# Varying a minibinder against Ktr system potassium uptake protein A

Our target is the bacterial Ktr system potassium uptake protein A.

Here is its sequence: MQYAVLGLGRFGSKLATSLFSRGGEVLAVDSDSDAVERIKDHVSHVAIADVTDELSLRSLGLQDMDVAVVAIGEMIETSILATALLKRLGVRRILSRAVNKSQAQILTEVGATEVFSLEDQMGDQIASRLIAPHILESITLSSGHSLVEILPLKSFIGKTLKELNLRAKAGINVIAIKRKVPSINERGENTIKVVLNDLPSPDEKITDDDILVVVGQDERISALSRSFEEEERI

And here is the starting minibinder: PTKEEIIAEIEATKAFRMESMGVLEELKKKIAEIAQLEDKPLRERKLKKGHFFLAILAKFIDYPQRVIDDLEADLARKS

Computed backbone of the complex, before any changes:
């Protein structure tokens, strides 16, 4: 897939290099020659260009991109114009960053396929980690049960599911284990792969690279959260 | 394992299976609610997570019965 990233601030630069490291063909564009120079060896192609200039975007081949990302949300007028130009060029998937609701609405109306806010999404993500730092994902059900992805307590590491006996002792059922393992991608680069063990053996030892997928009543999950907080104080 | 320990594990496994069947149906209802969210990026993220949990839990519906069958066979051998 061919990706264009317009704007090479901190977010845009990270997005471009991450797409490239995962096997994407990436064109990274910024009007700042220093930003372009810093990233040129970490993406497929770079260009110094004004993203509000239609002729420049055409000459760079933006019309041939599968996805374009407008990562310059702080320059509201520029982001809106760049999004509109990408739509005029016929780009099928346009993701535009917004910094406020008015901008997000306008970006959608001028042709963005998707609008996202880093500040809102990151603020919510950080708040969730501060309140319950060991719970990574959750779905709460009306019956008072939840399904969660949870980091193991330090006291779990090195022990088997059988030794822990979380069902009987804590009312928690471990239904899968996600484990981060070293891997090599198609480009020969070192990466991290998540391996899902959805029928974990009672003899499976929990590691510090694990994420436990659990189901239980909310009060039981909250009790586990309090135990996590106690381990952090020590 | 003692005969009493095998019986306790059979009962715990049966209770887990009944609980899991109920949770599975509630998760399906929750996924249907998430599908009605107007915020597309939020809806898509939550649906992906909901379907992940659903697939795992659905796979575990039949697994506990096999564990029960094996434990009941072990119990019969300890008569």
């Amino acid at each position: 897939m061919q990706y264009a990233v317009l704007g090479l601030g901190r977010f845009g630069s990270k997005l471009a290099t991450s797409l490239f490291s995962r096997g994407g063909e990436v064109l990274a564009v910024d009007s700042d020659s220093d930003a372009v120079e810093r990233i040129k060896d970490h993406v497929s192609h770079v260009a110094i260009a004004d993203v509000t200039d239609e002729l420049s975007l055409r000459s760079l081949g933006l019309q041939d991109m599968d996805v374009a990302v407008v990562a310059i949300g702080e320059m509201i007028e520029t982001s809106i114009l760049a999004t509109a130009l990408l739509k005029r060029l016929g780009v099928r998937r346009i993701l535009s960053r917004a910094v406020n609701k008015s901008q997000a609405q306008i970006l959608t109306e001028v042709g963005a396929t998707e609008v996202f806010s880093l500040e809102d999404q990151m603020g919510d993500q950080i708040a969730s980690r501060l309140i319950a730092p060991h719970i990574l994902e959750s779905i709460t059900l009306s019956s008072g049960h939840s399904l969660v992805e949870i980091l193991p307590l330090k006291s779990f590491i090195g022990k088997t599911l059988k030794e822990l006996n979380l069902r009987a002792k804590a009312g928690i059922n471990v239904i899968a284990i996600k484990r981060k393992v070293p891997s090599i991608n198609e480009r020969g680069e070192n990466t991290i792969k998540v391996v899902l063990n959805d029928l974990p053996s009672p003899d499976e030892k929990i590691t510090d690279d694990d994420i436990l997928v659990v189901v239980g009543q909310d009060e039981r999950i909250s009790a586990l959260s309090r135990s996590f907080e106690e381990e952090e104080r020590i | 394992p003692t005969k009493e320990e095998i019986i306790a594990e059979i009962e715990a496994t049966k209770a887990f299976r009944m609980e899991s069947m109920g949770v599975l149906e509630e998760l399906k209802k929750k996924i249907a609610e998430i599908a009605q969210l107007e915020d597309k990026p939020l809806r898509e993220r939550k649906l992906k997570k909901g379907h992940f949990f659903l697939a795992i839990l659905a796979k575990f519906i039949d697994y506990p019965q096999r564990v029960i069958d094996d434990l009941e066979a072990d119990l019969a051998r300890k008569s």

Every structure and binding outcome we discuss is a computer prediction, with nothing measured at the bench.

## K30I

We begin with K30I, in the binder's first helix. Predicted affinity following this replacement turns out lower than for the starting design, which is our reference until a mutant beats it.

K30 rests against the target's L141. You might think isoleucine would suit a leucine neighbour, but this mutant cannot be placed reliably on the target. Perhaps the position needs lysine's longer reach and flexibility. We keep K30.

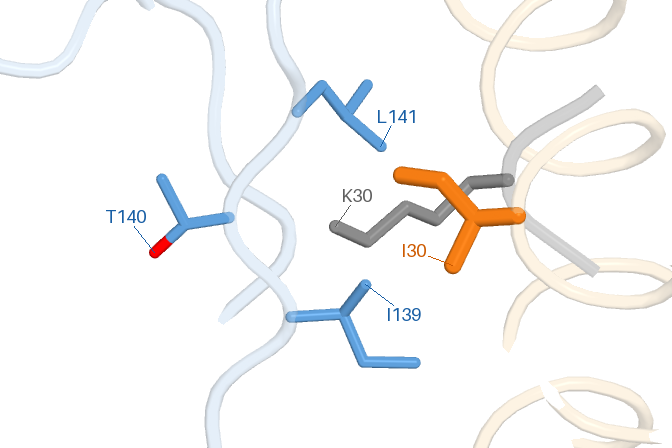
K30I beside the target's I139, T140 and L141, with the old side chain in gray, the new one in orange and target residues in blue. Throughout, dashed lines are the polar contacts of just the one model drawn; the description keeps to bonds found in a majority of the models.

## Y63I

Y63I in the binder's second helix, when compared with the reference, produces equivalent predicted binding.

Tyrosine leans on L199, in a target loop, and isoleucine does the same. Elsewhere, the binder's L57 meets the target's I175, while its F52 leaves the target's K178. A nonpolar surface seems sufficient here, with or without a ring. Since there is no advantage, Y63 stays.

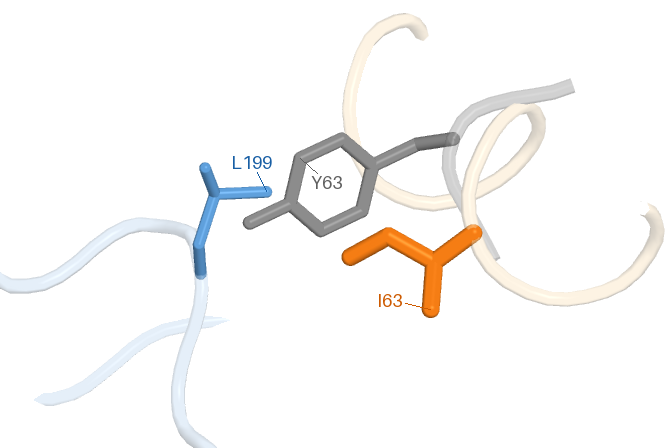
Y63I next to the target's L199.

## F52G

Now take F52G, also in the second helix. In the prediction, it appears to have essentially no effect on binding to the target.

The phenylalanine covers the target's K178, L196 and V213, whereas glycine holds no lasting contact. But look at its binder neighbours. F53 spreads onto the target's E137 and S138. K49 gains a hydrogen bond to the backbone of S138, giving up both a salt bridge with the target's E149 and an unfavourable approach to K178. These adjustments may offset the missing ring. The reference is unchanged.

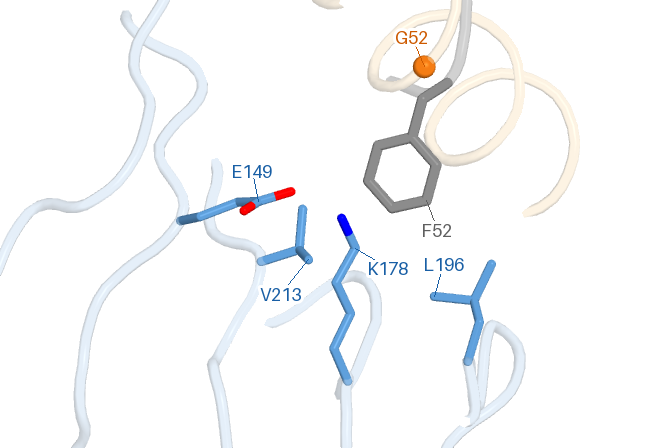
F52G with the target's E149, K178, L196 and V213.

## I56R

If I56R is introduced into the binder's second helix, binding to the target is predicted to improve.

Isoleucine sits against I175, A176 and L196 on the target's strands. Arginine keeps those partners and also reaches the target's D198, forming a salt bridge. Think of it as a hydrocarbon stalk with a charged tip, a plausible match for a nonpolar patch with an acid at its edge. Nearby, the binder's F53 picks up the target's E137 and S138, and its L57 picks up the target's L147. This mutant becomes the reference.

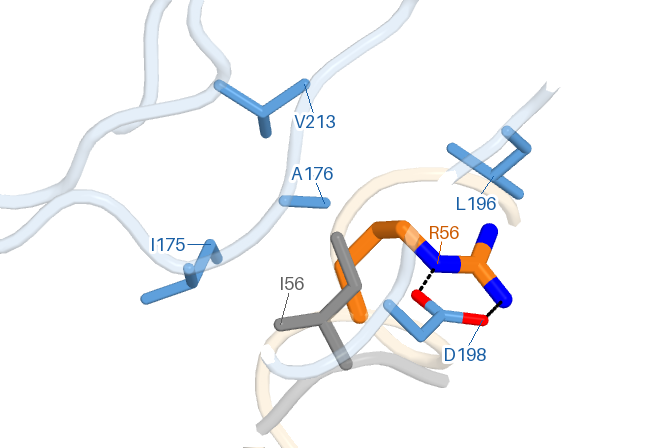
I56R among the target's I175, A176, L196, D198 and V213, with the old binder laid onto the new pose.

## E26A

Back in the first helix, computed affinity following E26A turns out about the same.

The glutamate touches the target's L141 and S143, and in the starting design it hydrogen-bonds to that serine. Alanine retains only L141. Polar contacts with a loop often compete with water, which may be why this one is so cheap to lose. We do not carry this mutant forward.

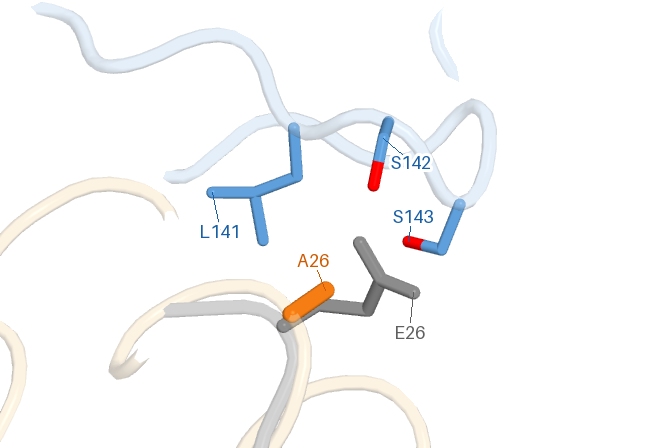
E26A near the target's L141, S142 and S143, with the old binder laid onto the new pose.

## F53K

F53K in the second helix, set against the reference, produces far looser predicted binding.

F53 lies across the target's strands, meeting E137, S138, I139, L147, V148, E149 and V213. With lysine there, no dependable bound arrangement emerges. The likely reason is that a slender, charged chain cannot cover the hydrophobic middle of this patch as a broad ring does, even with glutamates close by. F53 stays.

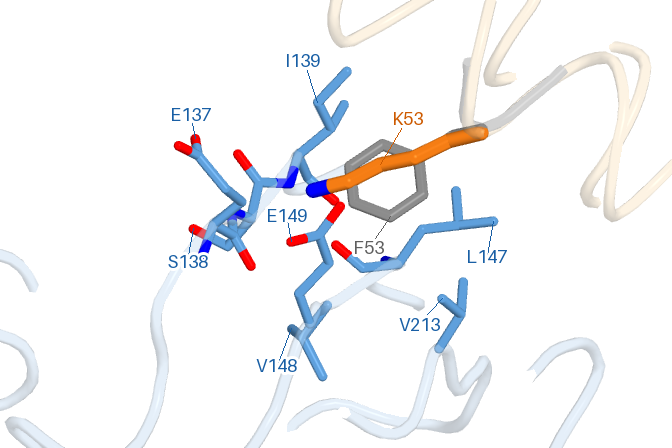
F53K laid onto the earlier design's pose, with the target's E137, S138, I139, L147, V148, E149 and V213.

## R56K

Next is R56K, which appears in the modelling to impair binding to the target.

Lysine touches the same target residues as arginine, I175, A176, L196 and D198, and even keeps the salt bridge. So positive charge alone does not seem to be enough. Arginine's flat guanidinium group may offer better hydrogen-bonding geometry. Other binder residues also shift: K49, F53 and F60 lose the target's I139, E137 and L199, respectively, although K59 gains L199. We keep the arginine.

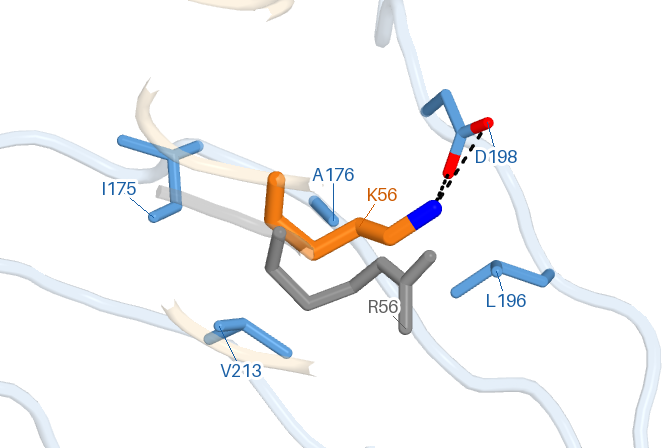
R56K with the target's I175, A176, L196, D198 and V213.

## L27F

If we put L27F into the first helix, binding to the target is expected to weaken.

Leucine nestles among the target's I139, L141 and L147, and so does phenylalanine. The binder even adds a hydrogen bond from E26 to the backbone of the target's S142, and a contact from K30 to I139. The contacts therefore don't explain the loss, though a larger, stiffer side chain may fit less comfortably. L27 remains.

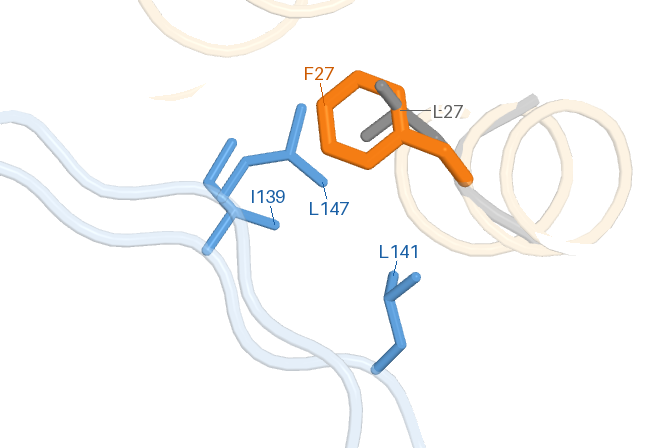
L27F against the target's I139, L141 and L147.

## L27P

At the same position, predicted affinity following L27P turns out far lower.

Where leucine engages the target's I139, L141 and L147, the proline mutant has no trustworthy pose to inspect. Proline lacks the backbone amide hydrogen that a helix uses for hydrogen bonding, so it probably distorts the first helix while also removing a well-fitted side chain. The reference stands.

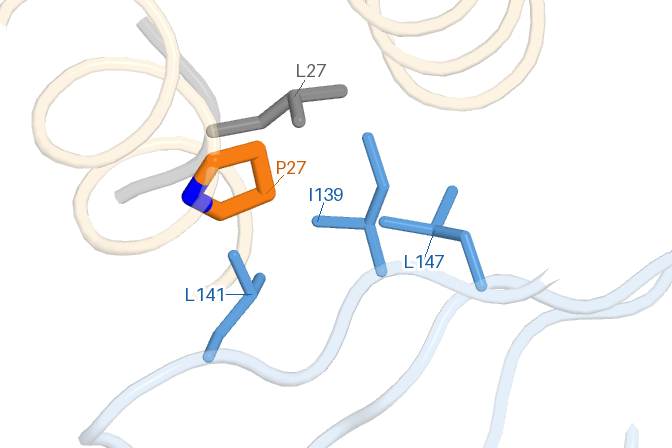
L27P laid onto the earlier design's pose, beside the target's I139, L141 and L147.

## F16N and E26A

F16N and E26A together in the first helix, when compared with the reference, produce tighter modelled binding.

F16 lies against the target's R167 and N173, both polar. Asparagine stays in touch with R167 and makes a hydrogen bond to N173, which a phenyl ring cannot provide in the same way. A26 again keeps the target's L141 and lets go of S143. Because E26A alone makes little difference to this same reference, we can infer that F16N supplies the gain. Both replacements go into the new reference.

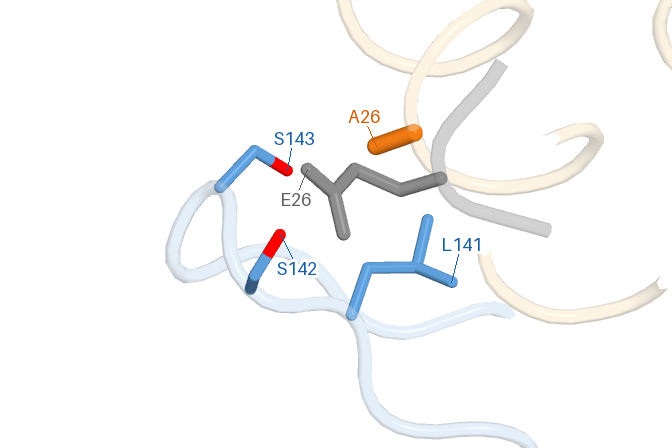
E26A, one of the paired replacements, with the target's L141, S142 and S143.

## D74E

D74E, late in the second helix, appears to leave predicted binding where it is.

Neither aspartate nor glutamate makes a persistent contact with the target. We are lengthening a side chain outside the interface while keeping its charge, so there is little reason for a change. We stay with D74.

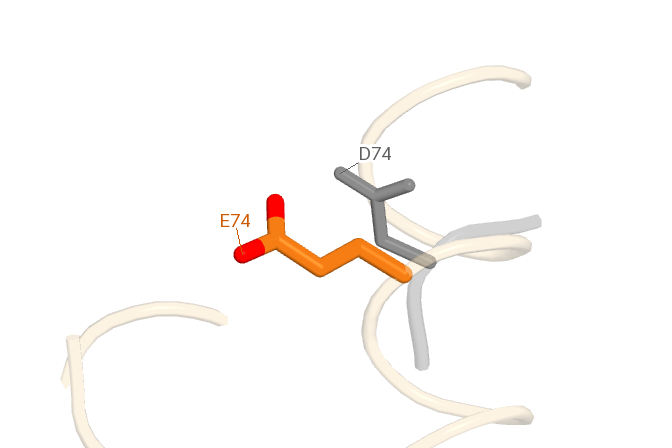
D74E with the old binder laid onto the new pose and no target residue close enough to draw.

## R56P

If R56P is introduced into the binder, the prediction is that binding will weaken.

Proline still touches the target's I175, A176 and D198, but it loses L196 and cannot form the salt bridge. It may also strain the second helix. Elsewhere, the binder's L27 slips off the target's I139, and new contacts from V23 and F52 to the target's V215 and E149 apparently do not compensate. R56 is retained.

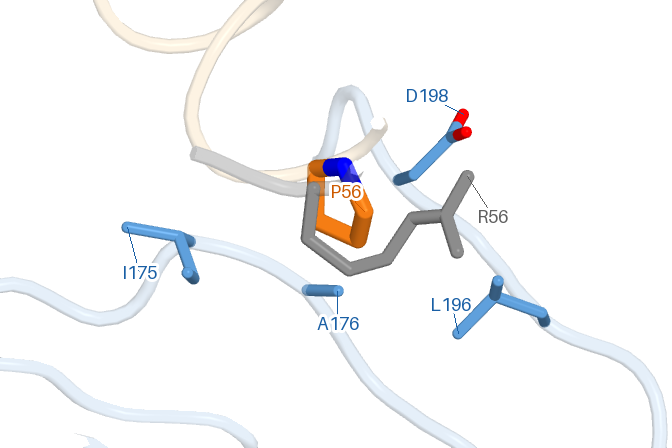
R56P with the target's I175, A176, L196 and D198.

## V23I and R56L

Here we have a replacement in each helix, V23I and R56L. Computed affinity following the pair turns out lower.

I23 keeps valine's contact with the target's H145 and adds V215. L56 keeps arginine's neighbours and adds the target's V213, but the salt bridge to D198 disappears. Losing that bridge is a plausible cost, yet neither replacement is tried alone, so we cannot assign the effect. Neither is carried forward.

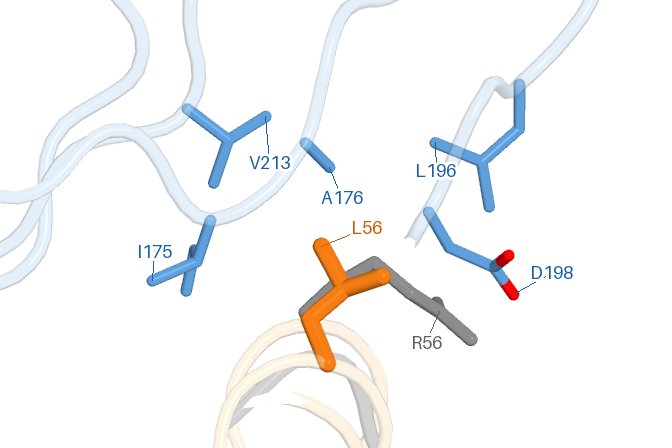
R56L, one of the paired replacements, among the target's I175, A176, L196, D198 and V213.

## L57E

L57E in the second helix, relative to the reference, produces much looser predicted binding.

L57 only grazes the target's L147 and I175, yet with glutamate the binder finds no convincing position on the target. A carboxylate in these nonpolar surroundings would probably shed water without gaining a partner, and it might disturb the binder's own packing too. A light contact, then, need not mean a tolerant position. We keep L57.

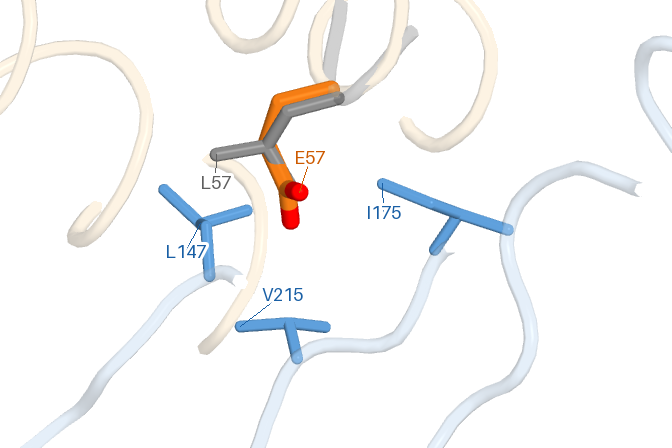
L57E laid onto the earlier design's pose, near the target's L147, I175 and V215.

## P64L

Further along the second helix, P64L appears to improve predicted binding greatly.

Neither proline nor leucine has a sustained contact with the target. The new interaction is on the other helix, where the binder's E19 forms a salt bridge with the target's R167. This suggests an indirect effect: removing a proline may let the second helix form more regularly and seat the whole binder better. This mutant is now our reference.

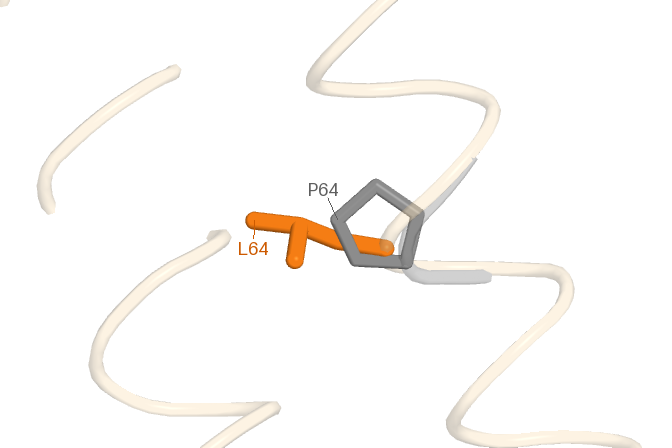
P64L with the old binder laid onto the new pose and no target residue within drawing distance.

## R45H

If we introduce R45H into the second helix, binding is expected to stay about the same.

Arginine has no stable partner on the target, while histidine hydrogen-bonds to the target's E137. But the binder's K49 then gives up its salt bridge with E137 and its contact with I139. It pairs with the target's E149 instead, close to the like charge of K178. The gains and losses seem to cancel, and R45 stays.

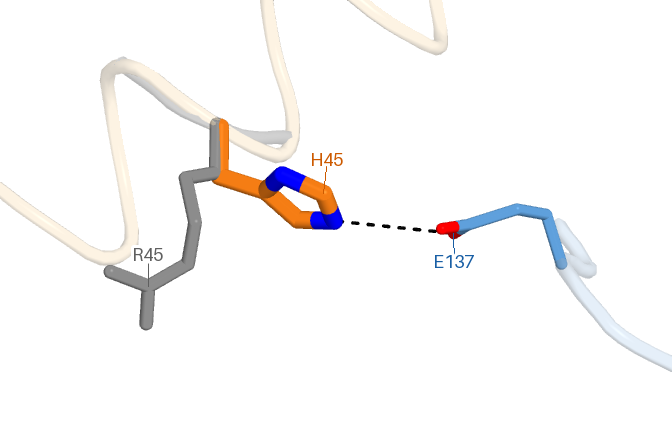
R45H beside the target's E137, with the old binder laid onto the new pose.

## E19A and L57V

Modelled affinity following E19A in the first helix and L57V in the second turns out lower.

E19 lies against the target's H145, hydrogen-bonds to it and forms the salt bridge with R167. Alanine does none of this, although the binder's E9 takes up a bridge to R167. Meanwhile, V57 contacts only the target's L147, where leucine brushes L147, I175 and V215. Either replacement could be responsible, or both. The reference keeps E19 and L57.

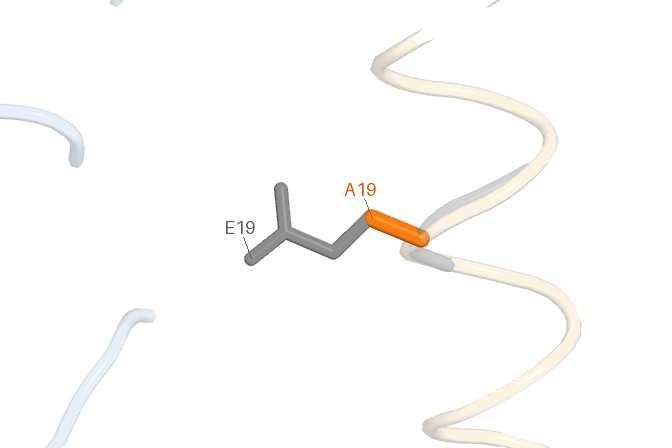
E19A, one of the paired replacements, with the old binder laid onto the new pose and no target residue near enough to draw.

## Q36A

Q36A in the first helix, compared with the reference, produces equivalent binding in the prediction.

Neither side chain engages the target consistently, and alanine is comfortable in a helix, which probably explains the tolerance. The binder's K30 gains a contact with the target's I139, without evident benefit. We leave Q36 in place.

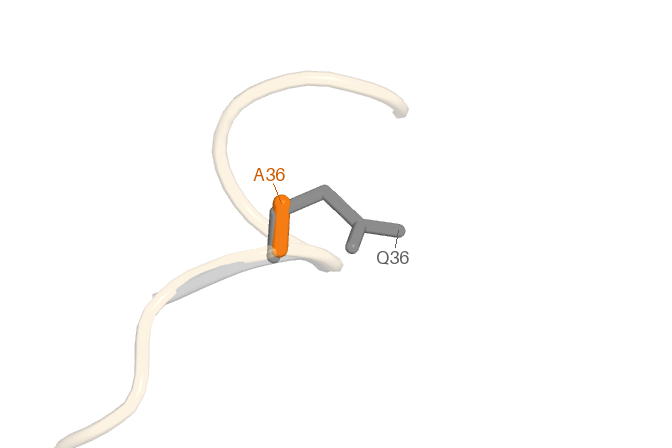
Q36A, with no target residue close enough to be shown.

## What this target wants from a binder

The best design overall carries F16N, E26A, I56R and P64L, and its predicted binding is far better than that of the starting design.

Here is its sequence: PTKEEIIAEIEATKANRMESMGVLEALKKKIAEIAQLEDKPLRERKLKKGHFFLARLAKFIDYLQRVIDDLEADLARKS

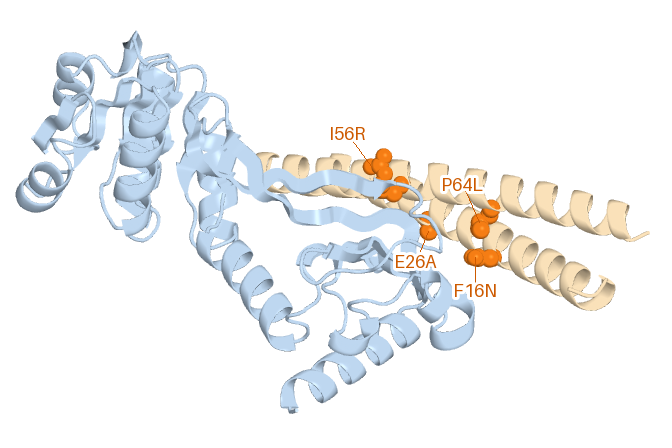
The whole final complex, with the target in pale blue, the binder in pale orange and the side chains changed by F16N, E26A, I56R and P64L as orange spheres.

So what do the predictions favour? First, they favour a fitted hydrophobic centre over the target's I139, L141, L147 and V213. On the binder, that means a broad ring at 53, leucine in preference to phenylalanine at 27, and a nonpolar residue such as leucine at 57.

Second, they favour matched polar groups around that centre. Arginine is the best residue tried at binder position 56, spanning the target's I175, A176 and L196 to reach D198, which the binder's K59 also pairs with. Asparagine at 16 suits the target's N173, and lysine is preferred to isoleucine at 30. Glutamate at 19 engages the target's H145 and R167, though its contribution is not isolated.

Third, they seem to favour regular helices, even away from the target, as with leucine at binder position 64. Positions 26, 36, 45, 52, 63 and 74 tolerate the replacements tried. What the predictions tell us to avoid is proline within these helices, charge at 53 or 57, and assuming that extra contacts must mean tighter binding.